The starting design was a 91-residue, three-helix minibinder set against a DUF3102 domain-containing protein from Bradyrhizobium. All structures and binding effects described here were computed, and none was measured.

Target sequence: MTSAEQFNYDQVEPDKAEELRELAGVIRLGVRLLTRTAVEIGRSLTEAKTGLPGRVFLKWCRLEAGFEPRTAQLYMNLAALYERYGEDVYHVPLSAALDLAAPSVDEATCVDILARARRGERLTVEFVKECIRRAKSKAGNPDESVSEGAAAISNMLANEIGIATKMALQKYLGASPGAHDRLFMKSFRERIAKDLRQNSVRVRMPLTHRLPAA

Starting binder sequence: MSKKEKKIEEDKELLKEIRKDLKSVGRALKKAVKDSGGDKKKIREIAIGAEEFIDLFSDFLEEMFSDNEELQEIADEILMEFYEIFDETFA

Predicted structure:
């Protein structure tokens, strides 16, 4: 299975077809340079974090780089991917490379995608993201019920979250329906809702914070 | 105390609870990984769930606390503390 379809240039006048081929080359180079630049951003963020108190680093990120902590972490993860695999990372389109750099992505998936890149295969964002998605599905599936595994992990994490945090989360999730709709999160949201229904029988106050009723 | 000042103090108390809860989540993750006995499939399953959890909290903290600079700084610190725990646990 090829990683990308090719455009049929026979449907376009020859002079335009030549122009389009040249423009496609320029665009592909630009996409590679975007990923290279993002790796350098991640390396710079990692260097800046070294030797700073965390609060100072985070404030500097927002004021000077314009990054919230999640964005900074994504770039630093990408730099770590580059440190493990080298320049082959530059061949992966940026949004896919950021996904590939997540710690939850297994080594086999990284190696497969980067080997394709090394061989000169054109990697689309869609193809790389699908490889990652497929690998994650297999991790949760073959020998156990997906429902049982996801429920066990979601219950473990929900057990650590107090009522005040659960209430705030439910308010956020209610305002943003469907925003976090993966298998694990479905079980987690159901558990939070259940715990709050049980708690609300015993509490009769509007909740922005878990304080005594005024 | 004004309504705005009372809301900020309530949000600071909520952030204290969130920090405590996320530290507890971090300990639970480390224990779960330790209890897996090196089973790579189980560790990866835990990491996938933890990643979805932190993605949720990143969006949640930004939505809830970005309107006030002091609250945003506290929320940012909490999130990065958790990212550090996540990196240590799944390195």
């Amino acid at each position: 299975m090829t990683s990308a379809e090719q455009f049929n240039y026979d449907q376009v006048e020859p002079d335009k077809a030549e122009e389009l081929r040249e423009l496609a080359g320029v665009i592909r180079l630009g996409v590679r340079l975007l990923t290279r630049t993002a790796v350098e951003i991640g390396r710079s963020l990692t260097e800046a974090k070294t030797g700073l108190p965390g609060r100072v680093f985070l404030k500097w990120c927002r004021l000077e780089a314009g990054f919230e902590p999640r964005t900074a972490q994504l770039y630093m993860n990408l730099a770590a991917l580059y440190e493990r695999y080298g320049e082959d990372v530059y061949h992966v389109p940026l949004s896919a490379a950021l996904d590939l750099a997540a710690p939850s992505v297994d080594e086999a998936t990284c190696v497969d995608i980067l080997a394709r890149a090394r061989r000169g295969e054109r990697l689309t964002v869609e193809f790389v993201k699908e490889c990652i998605r497929r690998a994650k599905s297999k991790a949760g599936n073959p020998d156990e019920s997906v429902s049982e595994g996801a429920a066990a992990i979601s219950n473990m994490l929900a057990n650590e979250i107090g009522i005040a945090t659960k209430m705030a989360l439910q308010k956020y999730l209610g305002a943003s329906p469907g925003a976090h709709d993966r298998l694990f999160m479905k079980s987690f949201r159901e558990r939070i809702a259940k715990d709050l229904r049980q708690n609300s029988v015993r509490v009769r106050m509007p909740l922005t914070h878990r304080l005594p009723a005024a | 105390m004004s309504k705005k000042e009372k809301k900020i103090e309530e949000d600071k108390e909520l952030l204290k609870e969130i920090r405590k809860d996320l530290k507890s989540v971090g300990r639970a993750l480390k224990k779960a990984v330790k209890d897996s006995g090196g089973d790579k499939k189980k560790i990866r399953e835990i990491a996938i769930g933890a990643e979805e959890f932190i993605d949720l909290f990143s969006d949640f903290l930004e939505e809830m606390f970005s309107d006030n600079e002091e609250l945003q700084e506290i929320a940012d610190e909490i999130l990065m503390e958790f990212y550090e725990i996540f990196d240590e646990t799944f390195a």

Helix 1 of the binder lay along the target from M156 to A168. Helix 2 ran through the middle of the site, setting F53, L56, F57 and F60 against a hydrophobic target surface that included L157, L169, Y172 and F188, while its polar side chains reached target R70 and the S104 loop. Helix 3 covered target K49, R62, P69 and Q73.

## Variant 1: Q72K

Binder Q72, in helix 3, rested against target R62. With Q72K applied, predicted binding went up. The lysine formed a salt bridge with target E68, and binder E62 no longer sat close to that same acid. Trading a likely repulsion for an attraction may explain the gain. This variant became the incumbent, the best design so far and the base for further replacements.

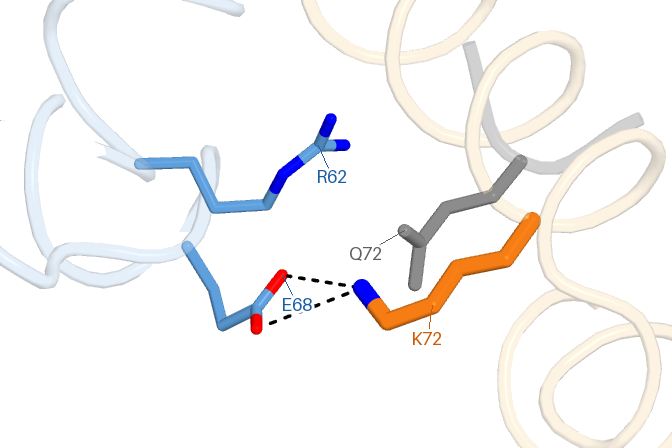
Q72K beside target R62 and E68, with the old side chain in gray, the new one in orange and target residues in blue. In every panel, a dashed line is a polar contact in that particular model; the text counts only contacts that most of the models share.

## Variant 2: E51L

Binder E51, in helix 2, hydrogen-bonded to both the backbone and side chain of target S104. Binding was modelled for E51L, and the result was a loss relative to the incumbent. Leucine lay against target P103 and S104 but could not hydrogen-bond through its side chain, suggesting that nonpolar contact was a poor substitute at this loop.

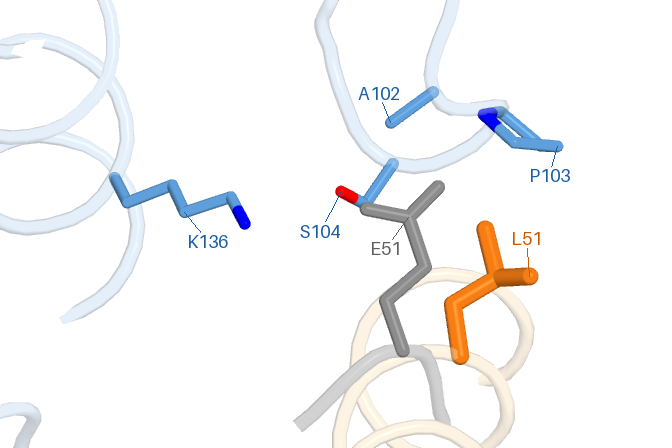
E51L with target A102, P103, S104 and K136.

## Variant 3: D21E/F53M/E63Q/D76S

Binder D21 hydrogen-bonded to target T165 and the G162 backbone, and F53 nestled against target L157, I161 and F188. Binder E63 touched target Y172, and D76 met target L58 and P69. Swapping in all four gave a weaker predicted binder. E21 kept the hydrogen bonds and Q63 the tyrosine contact, but M53 left target I161 and F188 for I153 and F184, and S76 retained only P69. Losing the aromatic ring was a plausible cost, though it was not tested separately.

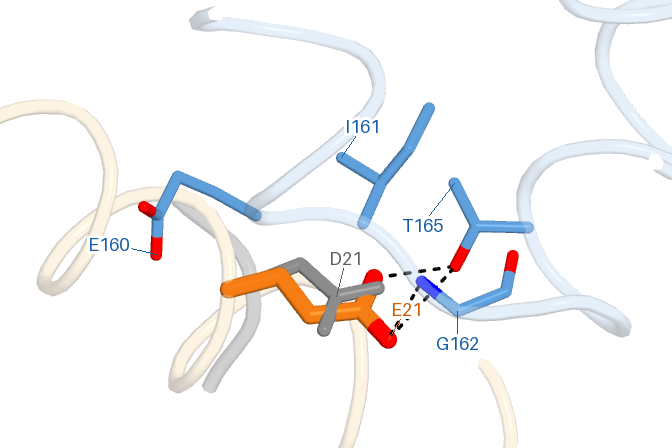
D21E with target E160, I161, G162 and T165.

## Variant 4: D21K/E52L/E73V

Besides binder D21, this variant changed E52, which hydrogen-bonded to the backbone of target L183 and F184, and E73, which grazed target K59 and R62. With these replacements, computed binding went down. K21 and L52 made only packing contacts, and V73 remained peripheral. Removing acceptors from two backbone-binding positions probably hurt, even though binder E17 picked up hydrogen bonds to target T165.

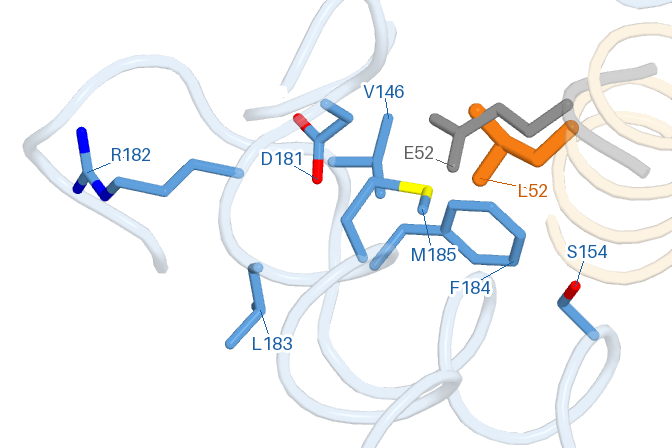
E52L with target V146, S154 and D181 through M185.

## Variant 5: E17Y/E52D/E77M/E84R

Binder E17 brushed target A164 and T165, E52 held the target backbone at L183 and F184, E77 lay against target R55 and L58, and E84 touched target K49. The predicted result was parity with the incumbent, which stayed in place. Y17 leaned on target A164, M77 kept the old partners, and R84 hydrogen-bonded to the target L52 backbone. The shorter D52 only touched target R182, so the backbone bonds of E52 were either dispensable or offset by the other changes.

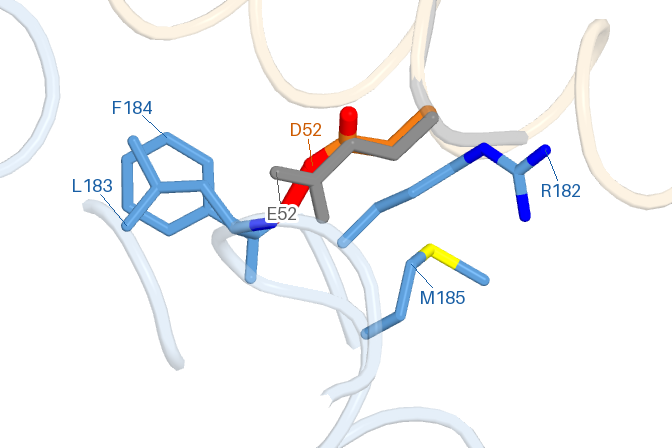
E52D with target R182, L183, F184 and M185.

## Variant 6: E51I/F53L/E69D

Binder E51 held target S104, F53 sat against target L157, I161 and F188, and E69 formed a salt bridge with target R62. With all three swapped, the binder ended up weaker in the prediction. I51 lost the hydrogen bonds, L53 reached only target F188, and D69 had no stable partner. Given the E51L result, isoleucine could have been enough to cause the drop, with the smaller side chain at 53 perhaps adding to it.

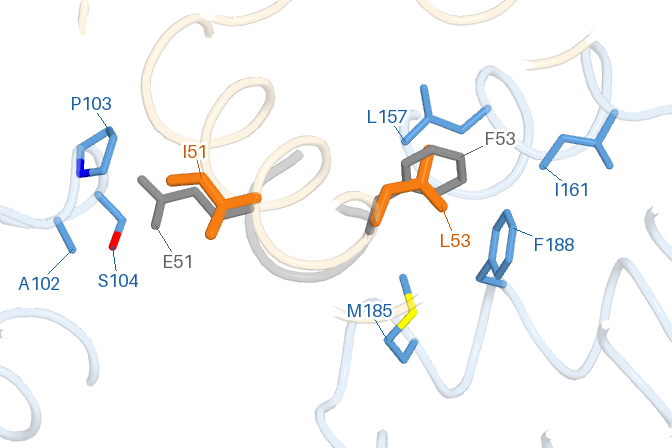
F53L and E51I with target P103, S104, L157, I161 and F188.

## Variant 7: E69Q

This replacement removed the charge through which binder E69 paired with target R62. With E69Q applied, predicted binding stayed flat, and the incumbent was retained. Glutamine only skimmed the arginine, but binder E73 took over the salt bridge. A nearby acid apparently made E69 redundant.

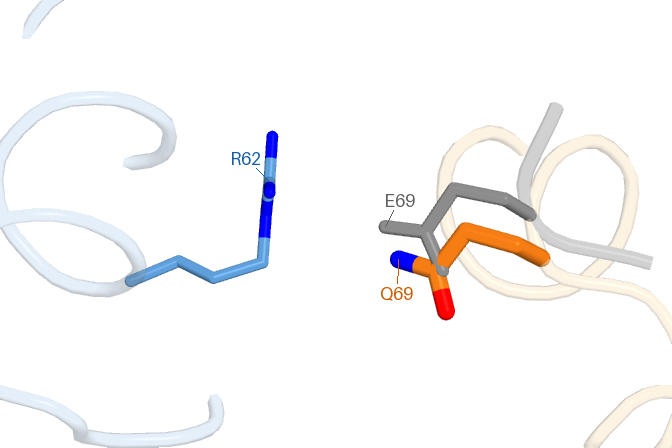
E69Q with target R62.

## Variant 8: D21E/F60L/D87M

Binder D21 bonded to target G162 and T165, F60 covered target A168, L169 and Y172, and D87 hydrogen-bonded to target Q73. The modelled result for this trio was a loss. E21 again kept its bonds, L60 no longer reached target A168, and M87 exchanged the hydrogen bond for packing against target Q73, N77 and P103. Binder L14 and I18 also lost contacts, so looser packing around target T165 and A168 may have contributed.

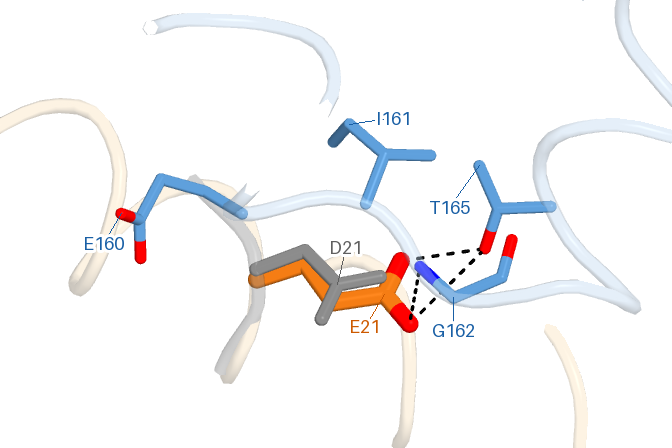
D21E with target E160, I161, G162 and T165.

## Variant 9: A47M

Binder A47, in helix 2, touched target S104. Swapping in methionine left a design predicted to bind much like the incumbent, and it was not kept. The longer side chain reached target P103 as well. The loop evidently had room for it but offered little reward.

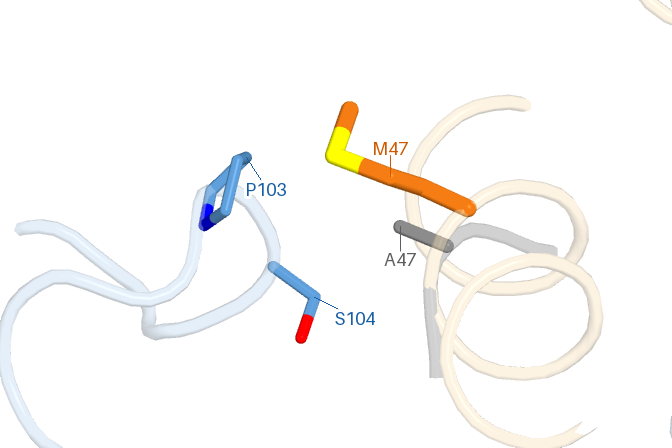
A47M with target P103 and S104.

## Variant 10: M80Q

Binder M80, in helix 3, rested on target F57 and P69. With M80Q applied, computed binding held level, leaving the incumbent unchanged. Glutamine lay against target L58, while binder Y83 picked up P69. The position seemed to accept a polar side chain of similar length.

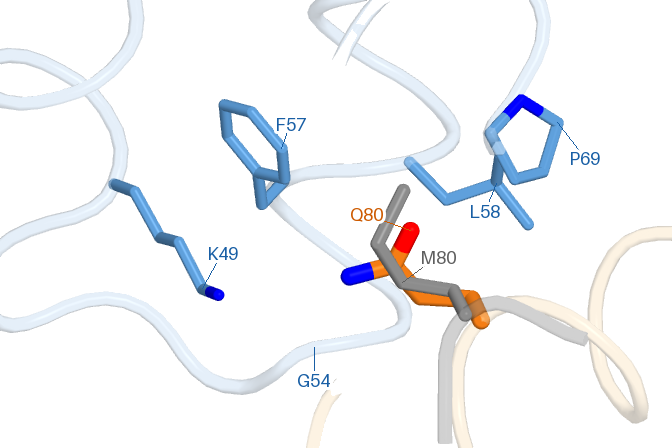
M80Q with target G54, F57, L58 and P69.

## Variant 11: F90Y

Binder F90, near the C terminus, made only glancing contact with target P103. For F90Y, the predicted result was a loss relative to the incumbent. Tyrosine found no lasting partner on the target, but so small a change in contacts did not explain the drop.

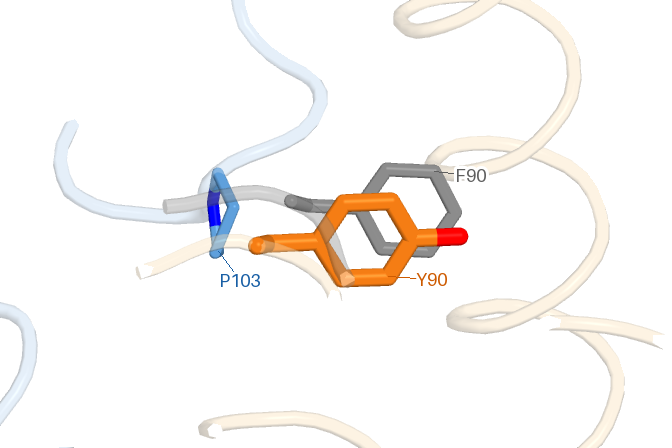
F90Y with target P103.

## Variant 12: E84Q

Binder E84, in helix 3, lay against target K49. With glutamine swapped in, the design was expected to bind about as well as the incumbent, which stood. Q84 hydrogen-bonded to the lysine, so a neutral polar partner appeared to serve as well as the glutamate had.

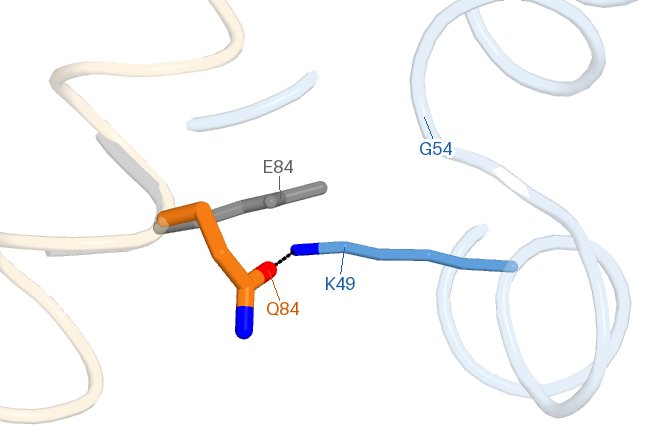
E84Q with target K49 and G54.

## Variant 13: K42Q/I46V/M80Q

Binder K42 had no regular target contact, I46 just reached target I153, and M80 sat on target F57 and P69. With the three replacements applied, predicted binding stayed flat, and none was adopted. Q42 and V46 remained marginal, and Q80 again moved to target L58, consistent with its neutral effect alone.

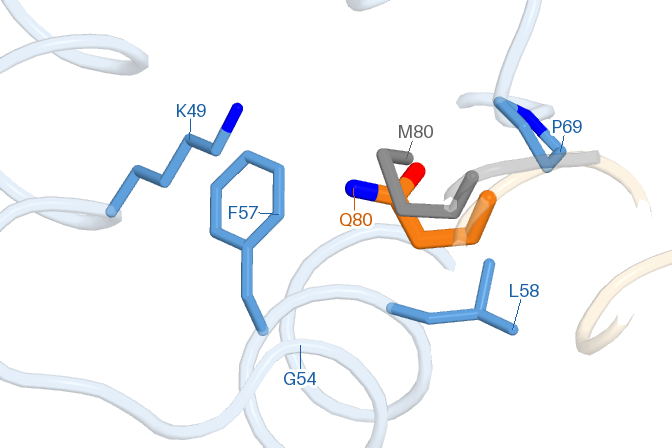
M80Q with target G54, F57, L58 and P69.

## Variant 14: K4E/A47M/D67E/M80Q

Binder K4 and the loop residue D67 had no steady partners on the target. Binder A47 touched target S104, and M80 touched target F57 and P69. The computed result was a gain, and all four replacements entered the incumbent.

M47 added target P103 and Q80 lay against target L58, as each had done alone without benefit, while E4 and E67 stayed off the interface. The contacts did not single out a cause. Small effects may have added up, or the more negative charge may have suited the site's many basic residues.

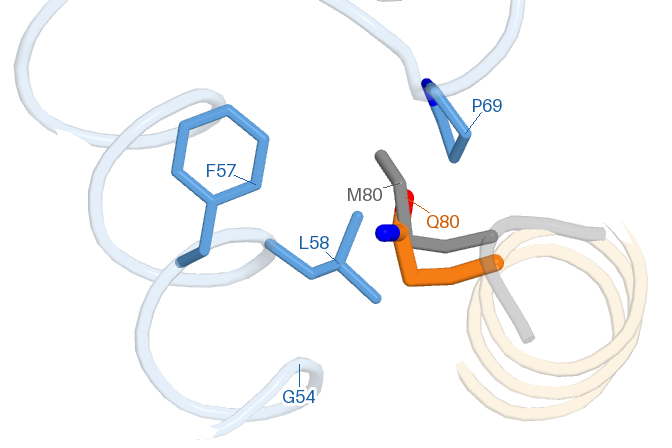
M80Q with target G54, F57, L58 and P69.

## Variant 15: S58A/L61K/E84D

Binder S58 lay against target R70, L61 made no stable target contact, and E84 now only brushed target G54. Swapping in these three produced a stronger predicted binder, which became the incumbent. A58 kept the R70 contact, K61 stayed clear of the target, and D84 formed a salt bridge with target K49. Binder R44 also paired with target D106, and D87 regained a hydrogen bond to target Q73. These polar contacts and alanine's preference for helices could all have helped, but no replacement was isolated.

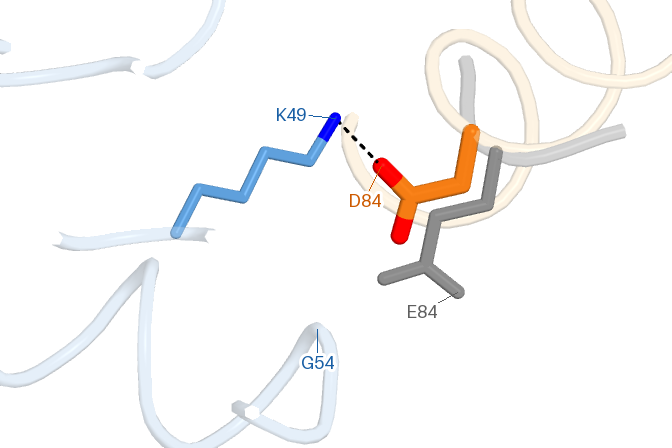
E84D with target K49 and G54.

## Variant 16: A32V/E52T/F60S

Binder A32 grazed target M156, E52 hydrogen-bonded to the target backbone from L183 to M185, and F60 covered target A168, L169 and Y172. With these replacements applied, modelled binding went down. V32 settled against M156, but T52 lost the backbone bonds and S60 touched only Y172. Binder D55 also lost its salt bridge to target R182. As with F60L, shrinking the side chain at 60 probably left hydrophobic surface poorly covered, although T52 could have shared the cost.

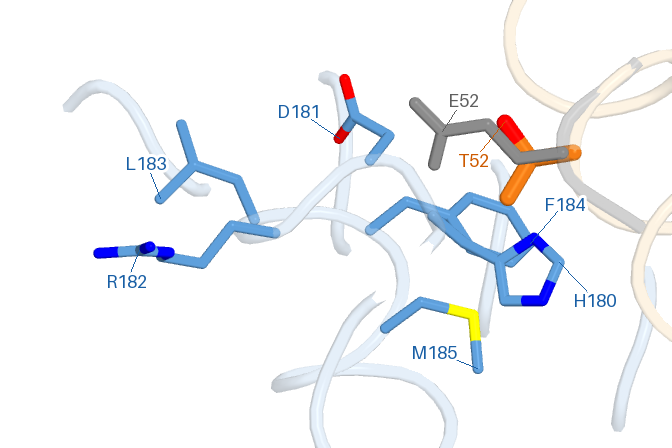
E52T with target H180 through M185.

## Variant 17: M47E/E51Q/E52L/D87S

Binder M47 and E51 engaged the target S104 loop, E52 held the target backbone from L183 to M185, and D87 bonded to target K49 and Q73. The predicted result was a large loss relative to the incumbent. The binder shifted on the target: E47 lost contact, Q51 only touched target P103, L52 made no backbone bonds, and S87 scarcely reached K49. Releasing several polar anchors together likely accounted for the size of the drop.

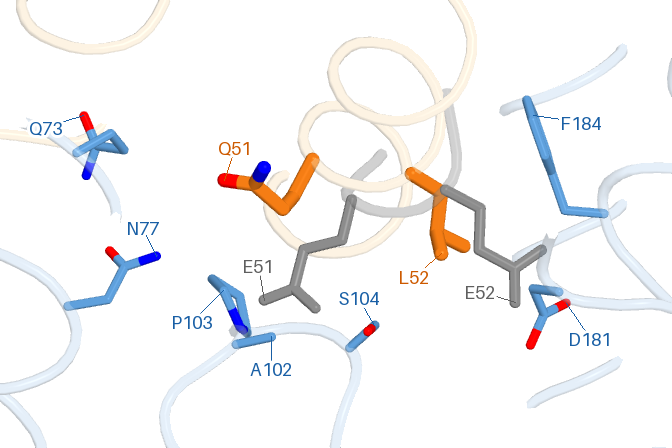
E52L and E51Q with target P103, S104, D181 and F184.

## Variant 18: L14I

Binder L14, in helix 1, rested against target A164 and A168. With isoleucine swapped in, predicted binding matched the incumbent's, and the replacement was left out. I14 only grazed A168, while binder E17 moved onto A164 and may have compensated.

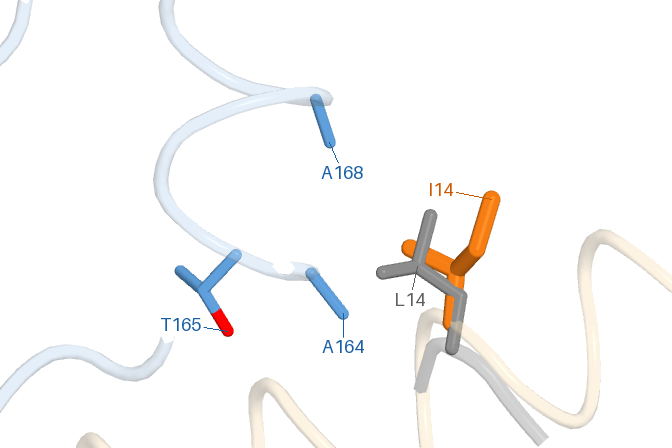
L14I with target A164, T165 and A168.

## The final design

The best design was variant 15, carrying K4E/A47M/S58A/L61K/D67E/Q72K/M80Q/E84D. It was predicted to bind far better than the start, with a confidently modelled interface.

Final binder sequence: MSKEEKKIEEDKELLKEIRKDLKSVGRALKKAVKDSGGDKKKIREIMIGAEEFIDLFADFKEEMFSENEELKEIADEILQEFYDIFDETFA

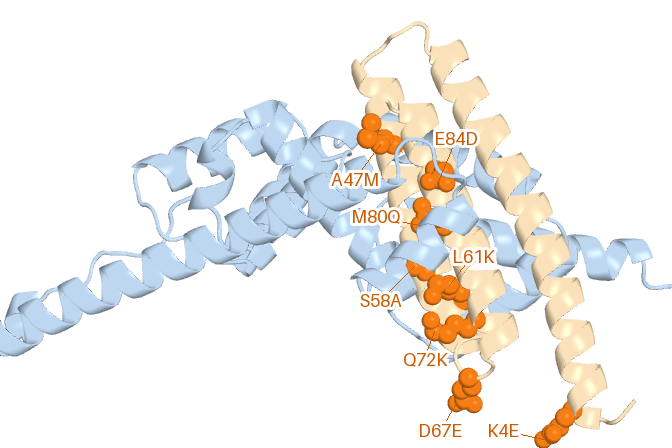
The final complex, with the target in pale blue, the binder in pale orange and side chains that differ from the start as orange spheres.

## What this target wants

The predictions favored a hydrophobic center on binder helix 2, with F53 against target L157 and F188, F60 across target A168, L169 and Y172, and L56 between them. Every variant that replaced either phenylalanine fared worse, though always alongside other changes. L56 itself was never varied.

Around that center, they favored charged side chains with specific partners. The clearest cases, each tested alone, were binder E51 hydrogen-bonding to target S104 and binder K72 pairing with target E68. Less direct evidence supported binder D21 at target G162 and T165, binder E52 at the target L183 to M185 backbone, and binder D84 and D87 near target K49 and Q73. Binder D55 and D59, both unvaried, paired with target R70.

Binder positions 14, 47, 69, 80 and 84 each tolerated a single replacement with little predicted change. The predictions argued against nonpolar side chains at 51, smaller ones at 53 and 60, tyrosine at 90 and, above all, replacing several polar anchors at once.